Fitting a minibinder to an AcrR family regulator

A largely helical protein surface that mixes oily side chains with charged and polar ones poses an awkward chemical problem. A binder has to match the shape of the nonpolar parts, while any polar group it covers loses water and may need a new partner. The target here was an AcrR family transcriptional regulator from Actinomycetota, and the binder was a helical minibinder of 72 residues.

The target sequence, possibly one domain of the full protein: MTSATGAHPTPAYLAATGERKTPSRATPAEAFAAARHRFLHGERLDMGELATELRVSRTTLYRWTGDRDRLLADVVWFELHRLVENAIAAAPGSGLPRLRQGIEWFLDATAQAAPLRALLATEGERAVRMLTAPNGPIRPRLVGLLTDAIEQEVTEGNYRPPAPPATLADGIVALGERYLHNGGDPTLNPDPATAHTVIALLLREEGISG

The starting binder: MATREEILEKAKKIFEEAKKRGPDAAEELAKDFIEEFGKNDDDGVKALIKFVIFALSFYFPDFEDLEEEFER

The predicted pose of the binder on its target:
Amino acid sequence: MTSATGAHPTPAYLAATGERKTPSRATPAEAFAAARHRFLHGERLDMGELATELRVSRTTLYRWTGDRDRLLADVVWFELHRLVENAIAAAPGSGLPRLRQGIEWFLDATAQAAPLRALLATEGERAVRMLTAPNGPIRPRLVGLLTDAIEQEVTEGNYRPPAPPATLADGIVALGERYLHNGGDPTLNPDPATAHTVIALLLREEGISG
Amino acid sequence: MATREEILEKAKKIFEEAKKRGPDAAEELAKDFIEEFGKNDDDGVKALIKFVIFALSFYFPDFEDLEEEFER
Repeated sequence: MTSATGAHPTPAYLAATGERKTPSRATPAEAFAAARHRFLHGERLDMGELATELRVSRTTLYRWTGDRDRLLADVVWFELHRLVENAIAAAPGSGLPRLRQGIEWFLDATAQAAPLRALLATEGERAVRMLTAPNGPIRPRLVGLLTDAIEQEVTEGNYRPPAPPATLADGIVALGERYLHNGGDPTLNPDPATAHTVIALLLREEGISG
Repeated sequence: MATREEILEKAKKIFEEAKKRGPDAAEELAKDFIEEFGKNDDDGVKALIKFVIFALSFYFPDFEDLEEEFER
């Protein structure tokens, strides 16, 4: 079955309609959704439990996802990508005010996100590496997304950056790493207000006082 | 018809209450926000409302049902 398992059909109904199907197997999209649910609720991702829930073999699940860490990283990126896009789309105006507001909203949401706090608490150094590794699954994509957002304002004539957009995006991500998760140190609290202040200074246009 | 500034001010209040006192204290304000503004037809206002709802659901998992209420 390509949609739902059927809105409330009983085994007797399915047999009576002459449709003899084995129970539908889950799809790769359902595996992603189930992993996403675990992430959003602060639950540890266990591939054996996921395979059991989806009624597929572990071999099938790994074929769909690569491995646990790759699936988890894809889920985390999916949420961060949506968060950046939604924050920028909601931000008013154009140019620097829009970039600042969207980035500030993104950072605030990230600092307060229960799923990310739970990830750092349960995965520890592994979560820090996932989020911050220069060649990892998150950091290059986040830098790229922010680079693209800055470049769009430049191309539209709304922003004169004080440095190349990719350099600014890299700096924003580095500052977020420093002030929002503190290298995974659980004794330090997120400090988005300091991040906002330094990022505002970073983004100031050349020749504009302030 | 609510203005963008009016919606932003109420959204800031909800986030401030959630940060200061936790999501339970902000929950009624969030539901009132969706009832008051959730059927706005202006595209820019709809984007802002969507962000507020997504941020509440992502910040505070106890708010996960808010996206469903908004889509109604």

All structures and effects on binding were computed with a model, and none was measured. Each mutant carried one swap and was compared with the running best, initially the starting binder, which could not be placed on the target with confidence.

Once the binder acquired A47I, its complex with the target was predicted to be less stable. The swap put a bulky, branched side chain in place of a methyl group on binder helix 3. Neither version had a reliable placement, so contacts could not explain the loss. The starting design remained the running best.

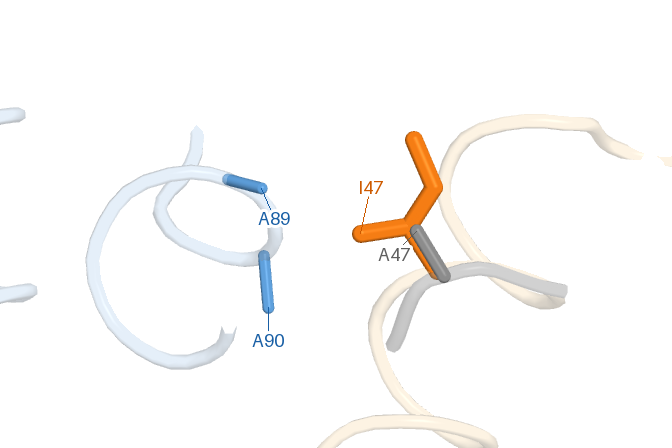
A47I is shown near target A89 and A90, with the old side chain in gray, the new one in orange and target residues in blue. These views use one predicted model apiece and draw its polar contacts as dashes; some don't hold up in repeat predictions, and the text doesn't count them.

The way I read the prediction, D62E was a gain for binding. Lengthening this acidic loop residue by one methylene gave a design that settled into a definite position on the target. Yet E62 itself made no lasting contact there, so any benefit was presumably indirect, perhaps through the shape of the loop between helices 3 and 4. D62E was carried forward in the new running best.

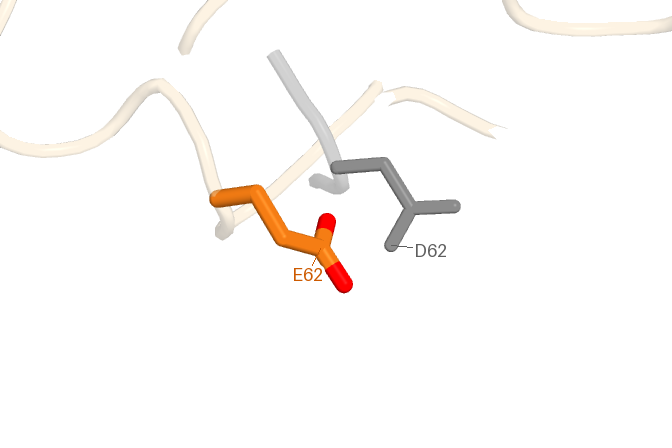
D62E is shown with no target residue close enough to be drawn.

F58T against the running best: the predicted advantage went to the running best. On helix 3, binder F58 had rested against target F39, E79, L83, A113 and L116, a mostly nonpolar patch. With threonine, the binder's placement became uncertain. A short side chain bearing a hydroxyl probably could not cover the surface that the ring had buried, and F58 stayed.

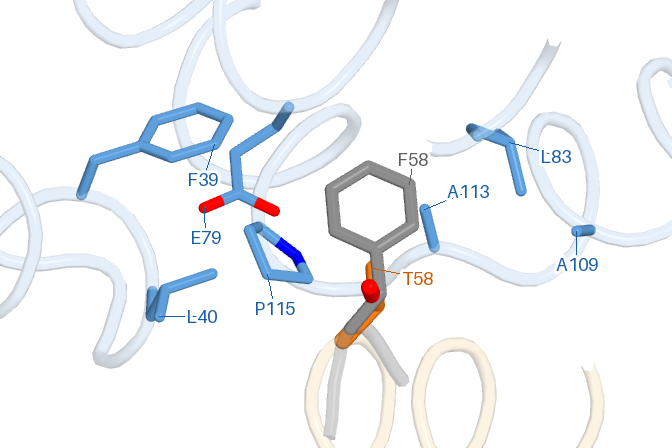
F58T is shown among target residues including F39, E79, L83 and A113.

With D32E in the binder, the complex was expected to be about as stable as before. Neither aspartate nor glutamate at this helix 2 position held a persistent contact with the target. The swap preserved the charge and apparently left the interface alone, and it was not kept.

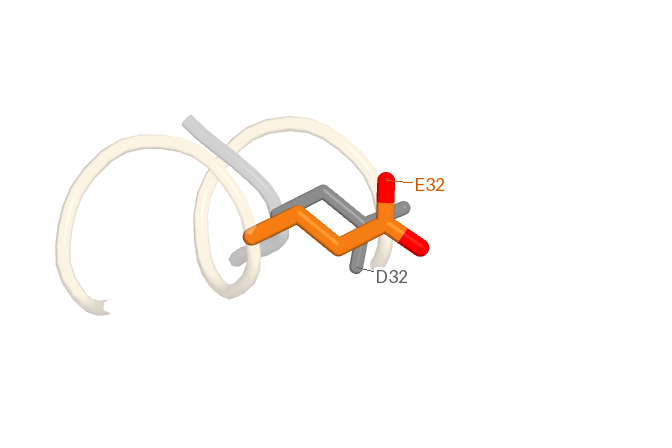
D32E is shown without any target residue in drawing range.

As I saw it, K19E was a non-event for predicted binding. Binder K19, on helix 1, had formed a hydrogen bond to target Q112, whereas glutamate found no regular partner. Even reversing the charge cost nothing evident, perhaps because water can readily replace such a bond. The running best was unchanged.

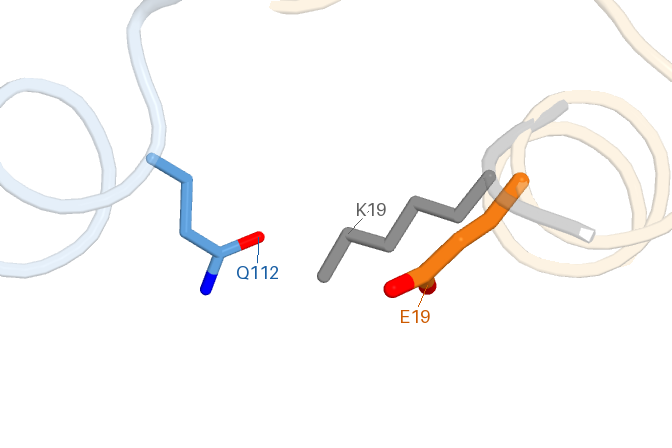
K19E is shown beside target Q112.

Between A47G and the running best, modelled binding favored the running best. The methyl group of binder A47 had sat against target A89, and without it the binder had no dependable position. Glycine both removes that contact and tends to loosen a helix, so either effect could have been responsible. Alanine stayed. Together with the isoleucine result on the starting design, this suggested a position suited to a small, helix-forming side chain.

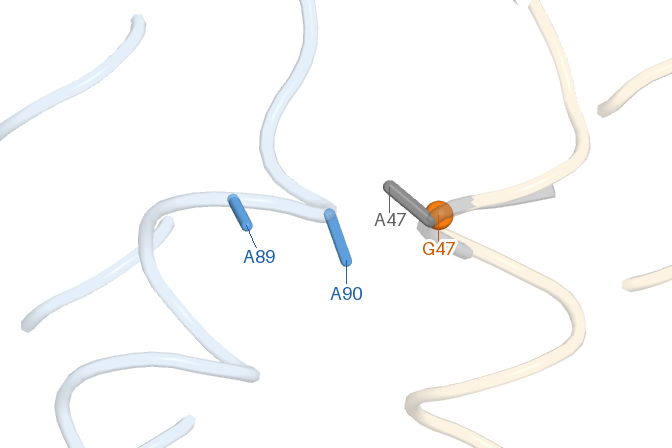
A47G is shown next to target A89 and A90.

Given K19H, the binder was predicted to form a complex of much the same stability. Histidine only grazed target Q112, where lysine had made a hydrogen bond. This agreed with the glutamate result in suggesting that the bond contributed little, and the swap was left behind.

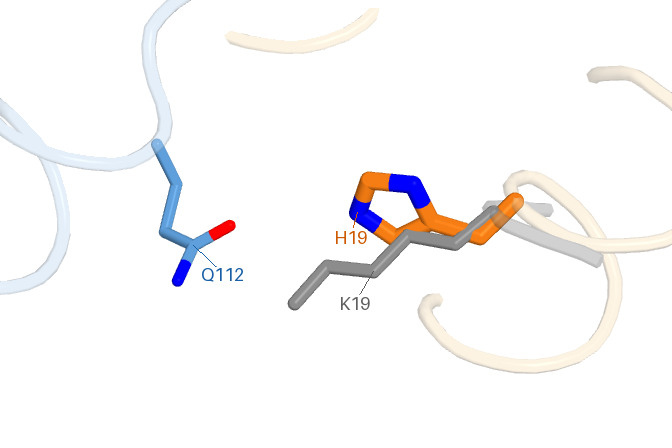
K19H is shown with target Q112.

I read F58N as a large loss for computed binding. The contacts of the binder's ring with target F39, L83 and their neighbors gave way to a complex with no trustworthy arrangement. Asparagine is short, and its amide needs hydrogen bonds that a mostly oily patch would be unlikely to supply. The running best kept its phenylalanine.

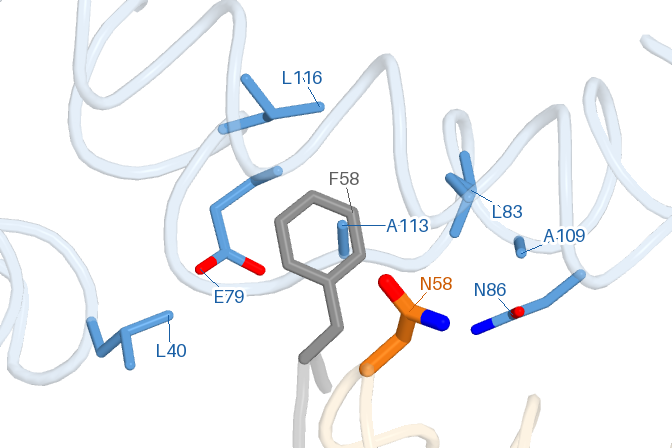
F58N is shown among target residues including E79, L83, A113 and L116.

F51M versus the running best: a wide predicted advantage to the running best. Binder F51, in the middle of helix 3, had lain against target N86, A87, A90 and W105, but the methionine mutant could not be placed reliably. Methionine is also hydrophobic, so oiliness alone seemed insufficient. A flat, rigid ring probably fitted beside the alanines and tryptophan better than a flexible chain could, and F51 was retained.

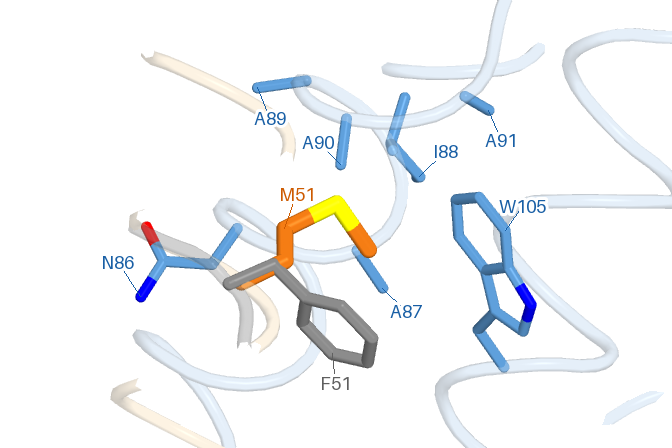
F51M is laid onto the earlier design's pose, near target residues including N86, A87, A90 and W105.

When the binder took on E64S, the modelled complex was about as stable as before. On helix 4, binder E64 had made hydrogen bonds to target H37 and H41, while the shorter serine merely brushed target L40. The bond from binder K19 to target Q112 also disappeared. The contacts did not explain why these losses were tolerated, but in this design the bonds seemed dispensable. The swap was not adopted.

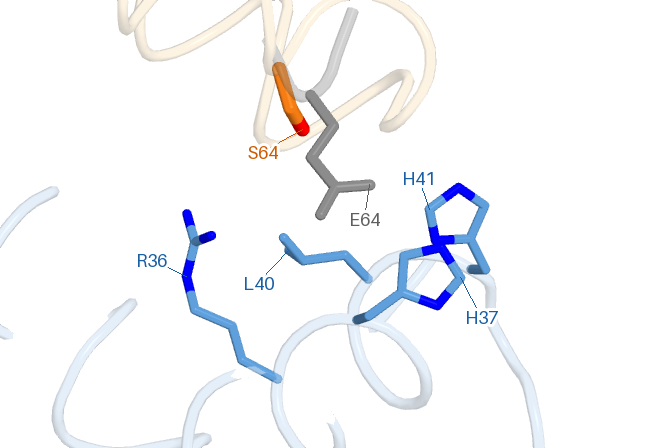
E64S is shown with target R36, H37, L40 and H41.

To my eye, the prediction for F58V was a heavy loss for binding. Replacing the ring that had covered the patch around target L83 again left the binder without a settled position. Valine is nonpolar, yet its loss was larger than threonine's, so polarity could not be the whole story. Threonine, asparagine and valine share a short reach and a modest tendency to form helices, either of which might have mattered. The mutant was dropped.

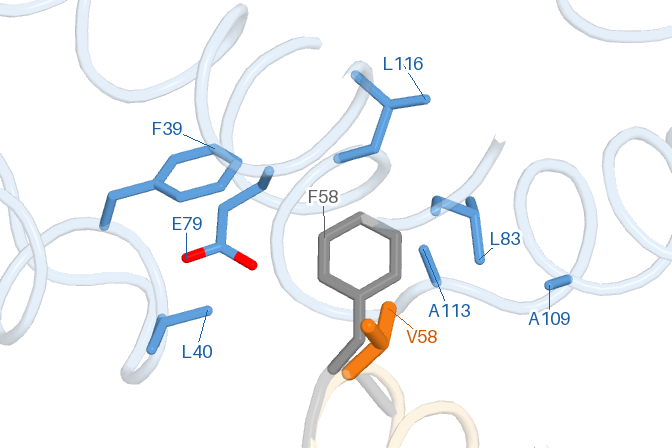
F58V is shown among target residues including F39, L83, A113 and L116.

In F58L against the running best, the computed advantage went to the mutant. Binder L58 leaned on target L83 alone, where phenylalanine had also touched F39, E79, A113 and L116, so breadth of contact did not account for the gain. Leucine reaches farther than valine or threonine, lacks asparagine's polar amide and sits comfortably in a helix, which may explain why it fared differently. The running best now carried D62E/F58L.

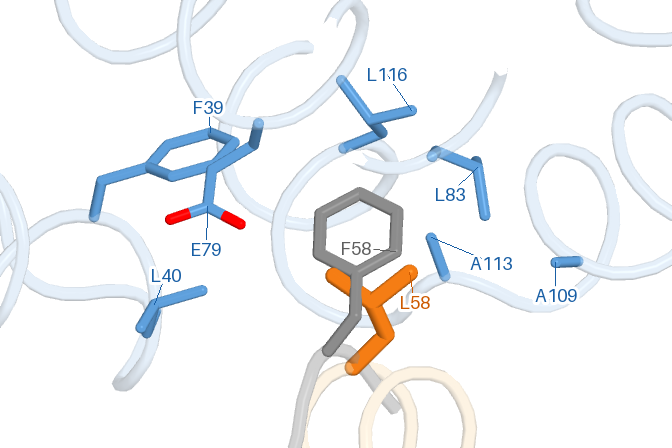
F58L is shown among target residues including F39, E79, L83 and A113.

With R4L added, the complex was predicted to be less stable. Binder R4, near the start of helix 1, had donated a hydrogen bond to the backbone of target A90 and rested against P92 in the adjoining loop. Leucine preserved the proline contact but could not make the bond. Backbone carbonyls at the end of a helix often lack partners, which may have made arginine useful here. R4 was kept.

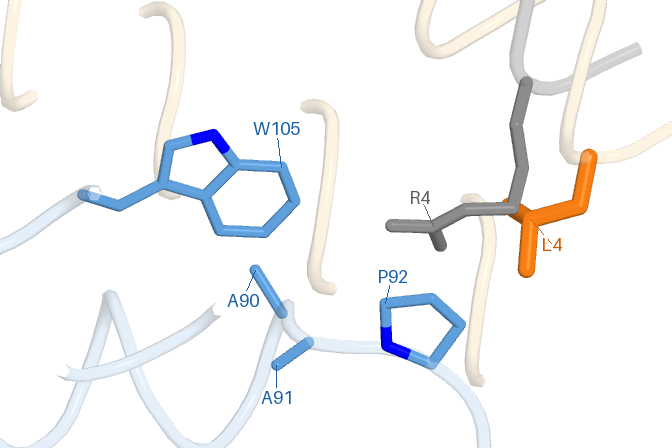
R4L is shown near target A90, A91, P92 and W105.

The way I saw it, L8I was a loss for modelled binding. Both side chains at this helix 1 position touched target W105, and the mutant even added a contact between binder L48 and target A90. The contacts therefore offered no clear cause. Isoleucine branches closer to the backbone, which might have disturbed the helix or its fit against the tryptophan. Leucine remained.

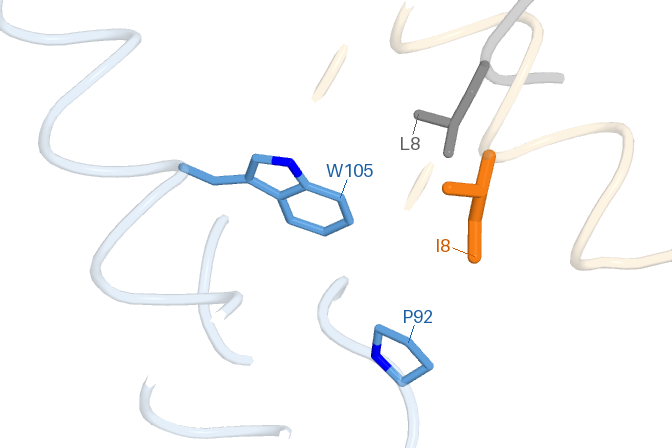
L8I is shown beside target P92 and W105.

F54V versus the running best: a large advantage to the mutant in predicted binding. On helix 3, valine touched target R82 and L83 just as phenylalanine had, and the differences appeared nearby. Binder A47 and L48 gained contact with target A90 and binder K50 with target N86, while binder F51 lost its contact with A90. The smaller side chain plausibly let helix 3 settle more snugly along the target helix. The running best became D62E/F58L/F54V.

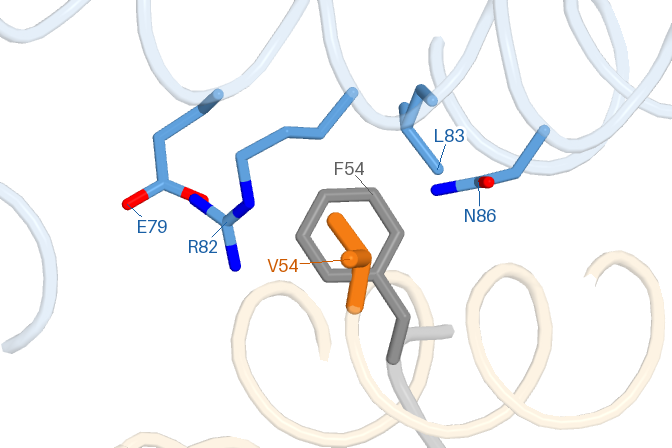
F54V is shown with target E79, R82, L83 and N86.

After the binder acquired E64Q, the complex was expected to be far less stable. Binder E64 had made a backbone hydrogen bond with target R36, hydrogen-bonded to H37 and H41, and lain against H37. Glutamine only rested on target L40. Elsewhere, binder Y59 gained contact with target A113, but binder A47 and L58 parted from target A89 and L83, respectively. Losing the charge may have shifted the whole interface. However, uncharged serine had been tolerated earlier, so either the glutamate mattered more after the helix 3 swaps or glutamine was disruptive in its own way. E64 stayed.

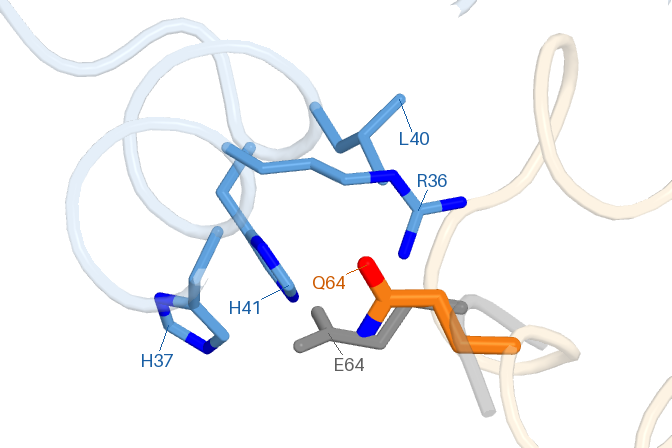
E64Q is shown near target R36, H37, L40 and H41.

The best design overall was D62E/F58L/F54V, which had a confidently modelled interface and was predicted to bind far better than the start. Its sequence: MATREEILEKAKKIFEEAKKRGPDAAEELAKDFIEEFGKNDDDGVKALIKFVIVALSLYFPEFEDLEEEFER

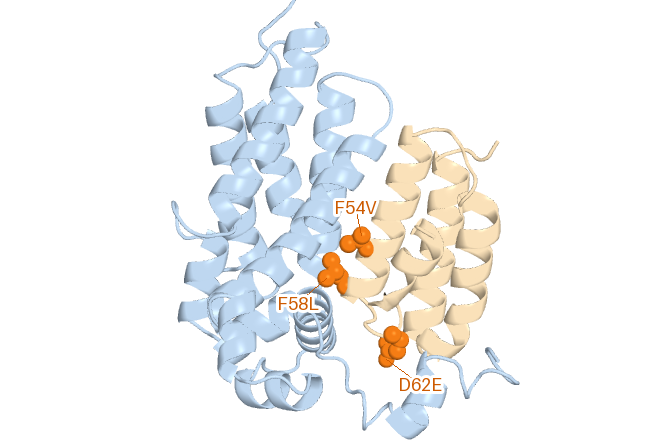
The whole final complex is shown with the target in pale blue, the binder in pale orange and the side chains that differ from the start as orange spheres.

The predictions favored a binder that laid the nonpolar face of helix 3 along the target helix running through E79 to A90, with each side chain sized to its place. That meant alanine at binder position 47, an aromatic ring at 51, a compact valine at 54 and leucine at 58. They disfavored glycine or isoleucine at 47, methionine at 51, the bulk of phenylalanine at 54 and short side chains at 58, whether polar or not.

Around that core, the predictions favored leucine over isoleucine at binder position 8 against target W105, and arginine at 4 for the backbone of target A90. Glutamate at 64, facing target H37 and H41, was strongly preferred to glutamine, although serine passed in an earlier design. Glutamate was also favored at 62, apparently for indirect reasons, while positions 19 and 32 were indifferent to the swaps tried. Binder L48, K50, Y59 and P61 added packing, and binder E67 formed a salt bridge with target R82, but none of these was varied, so their worth remained untested.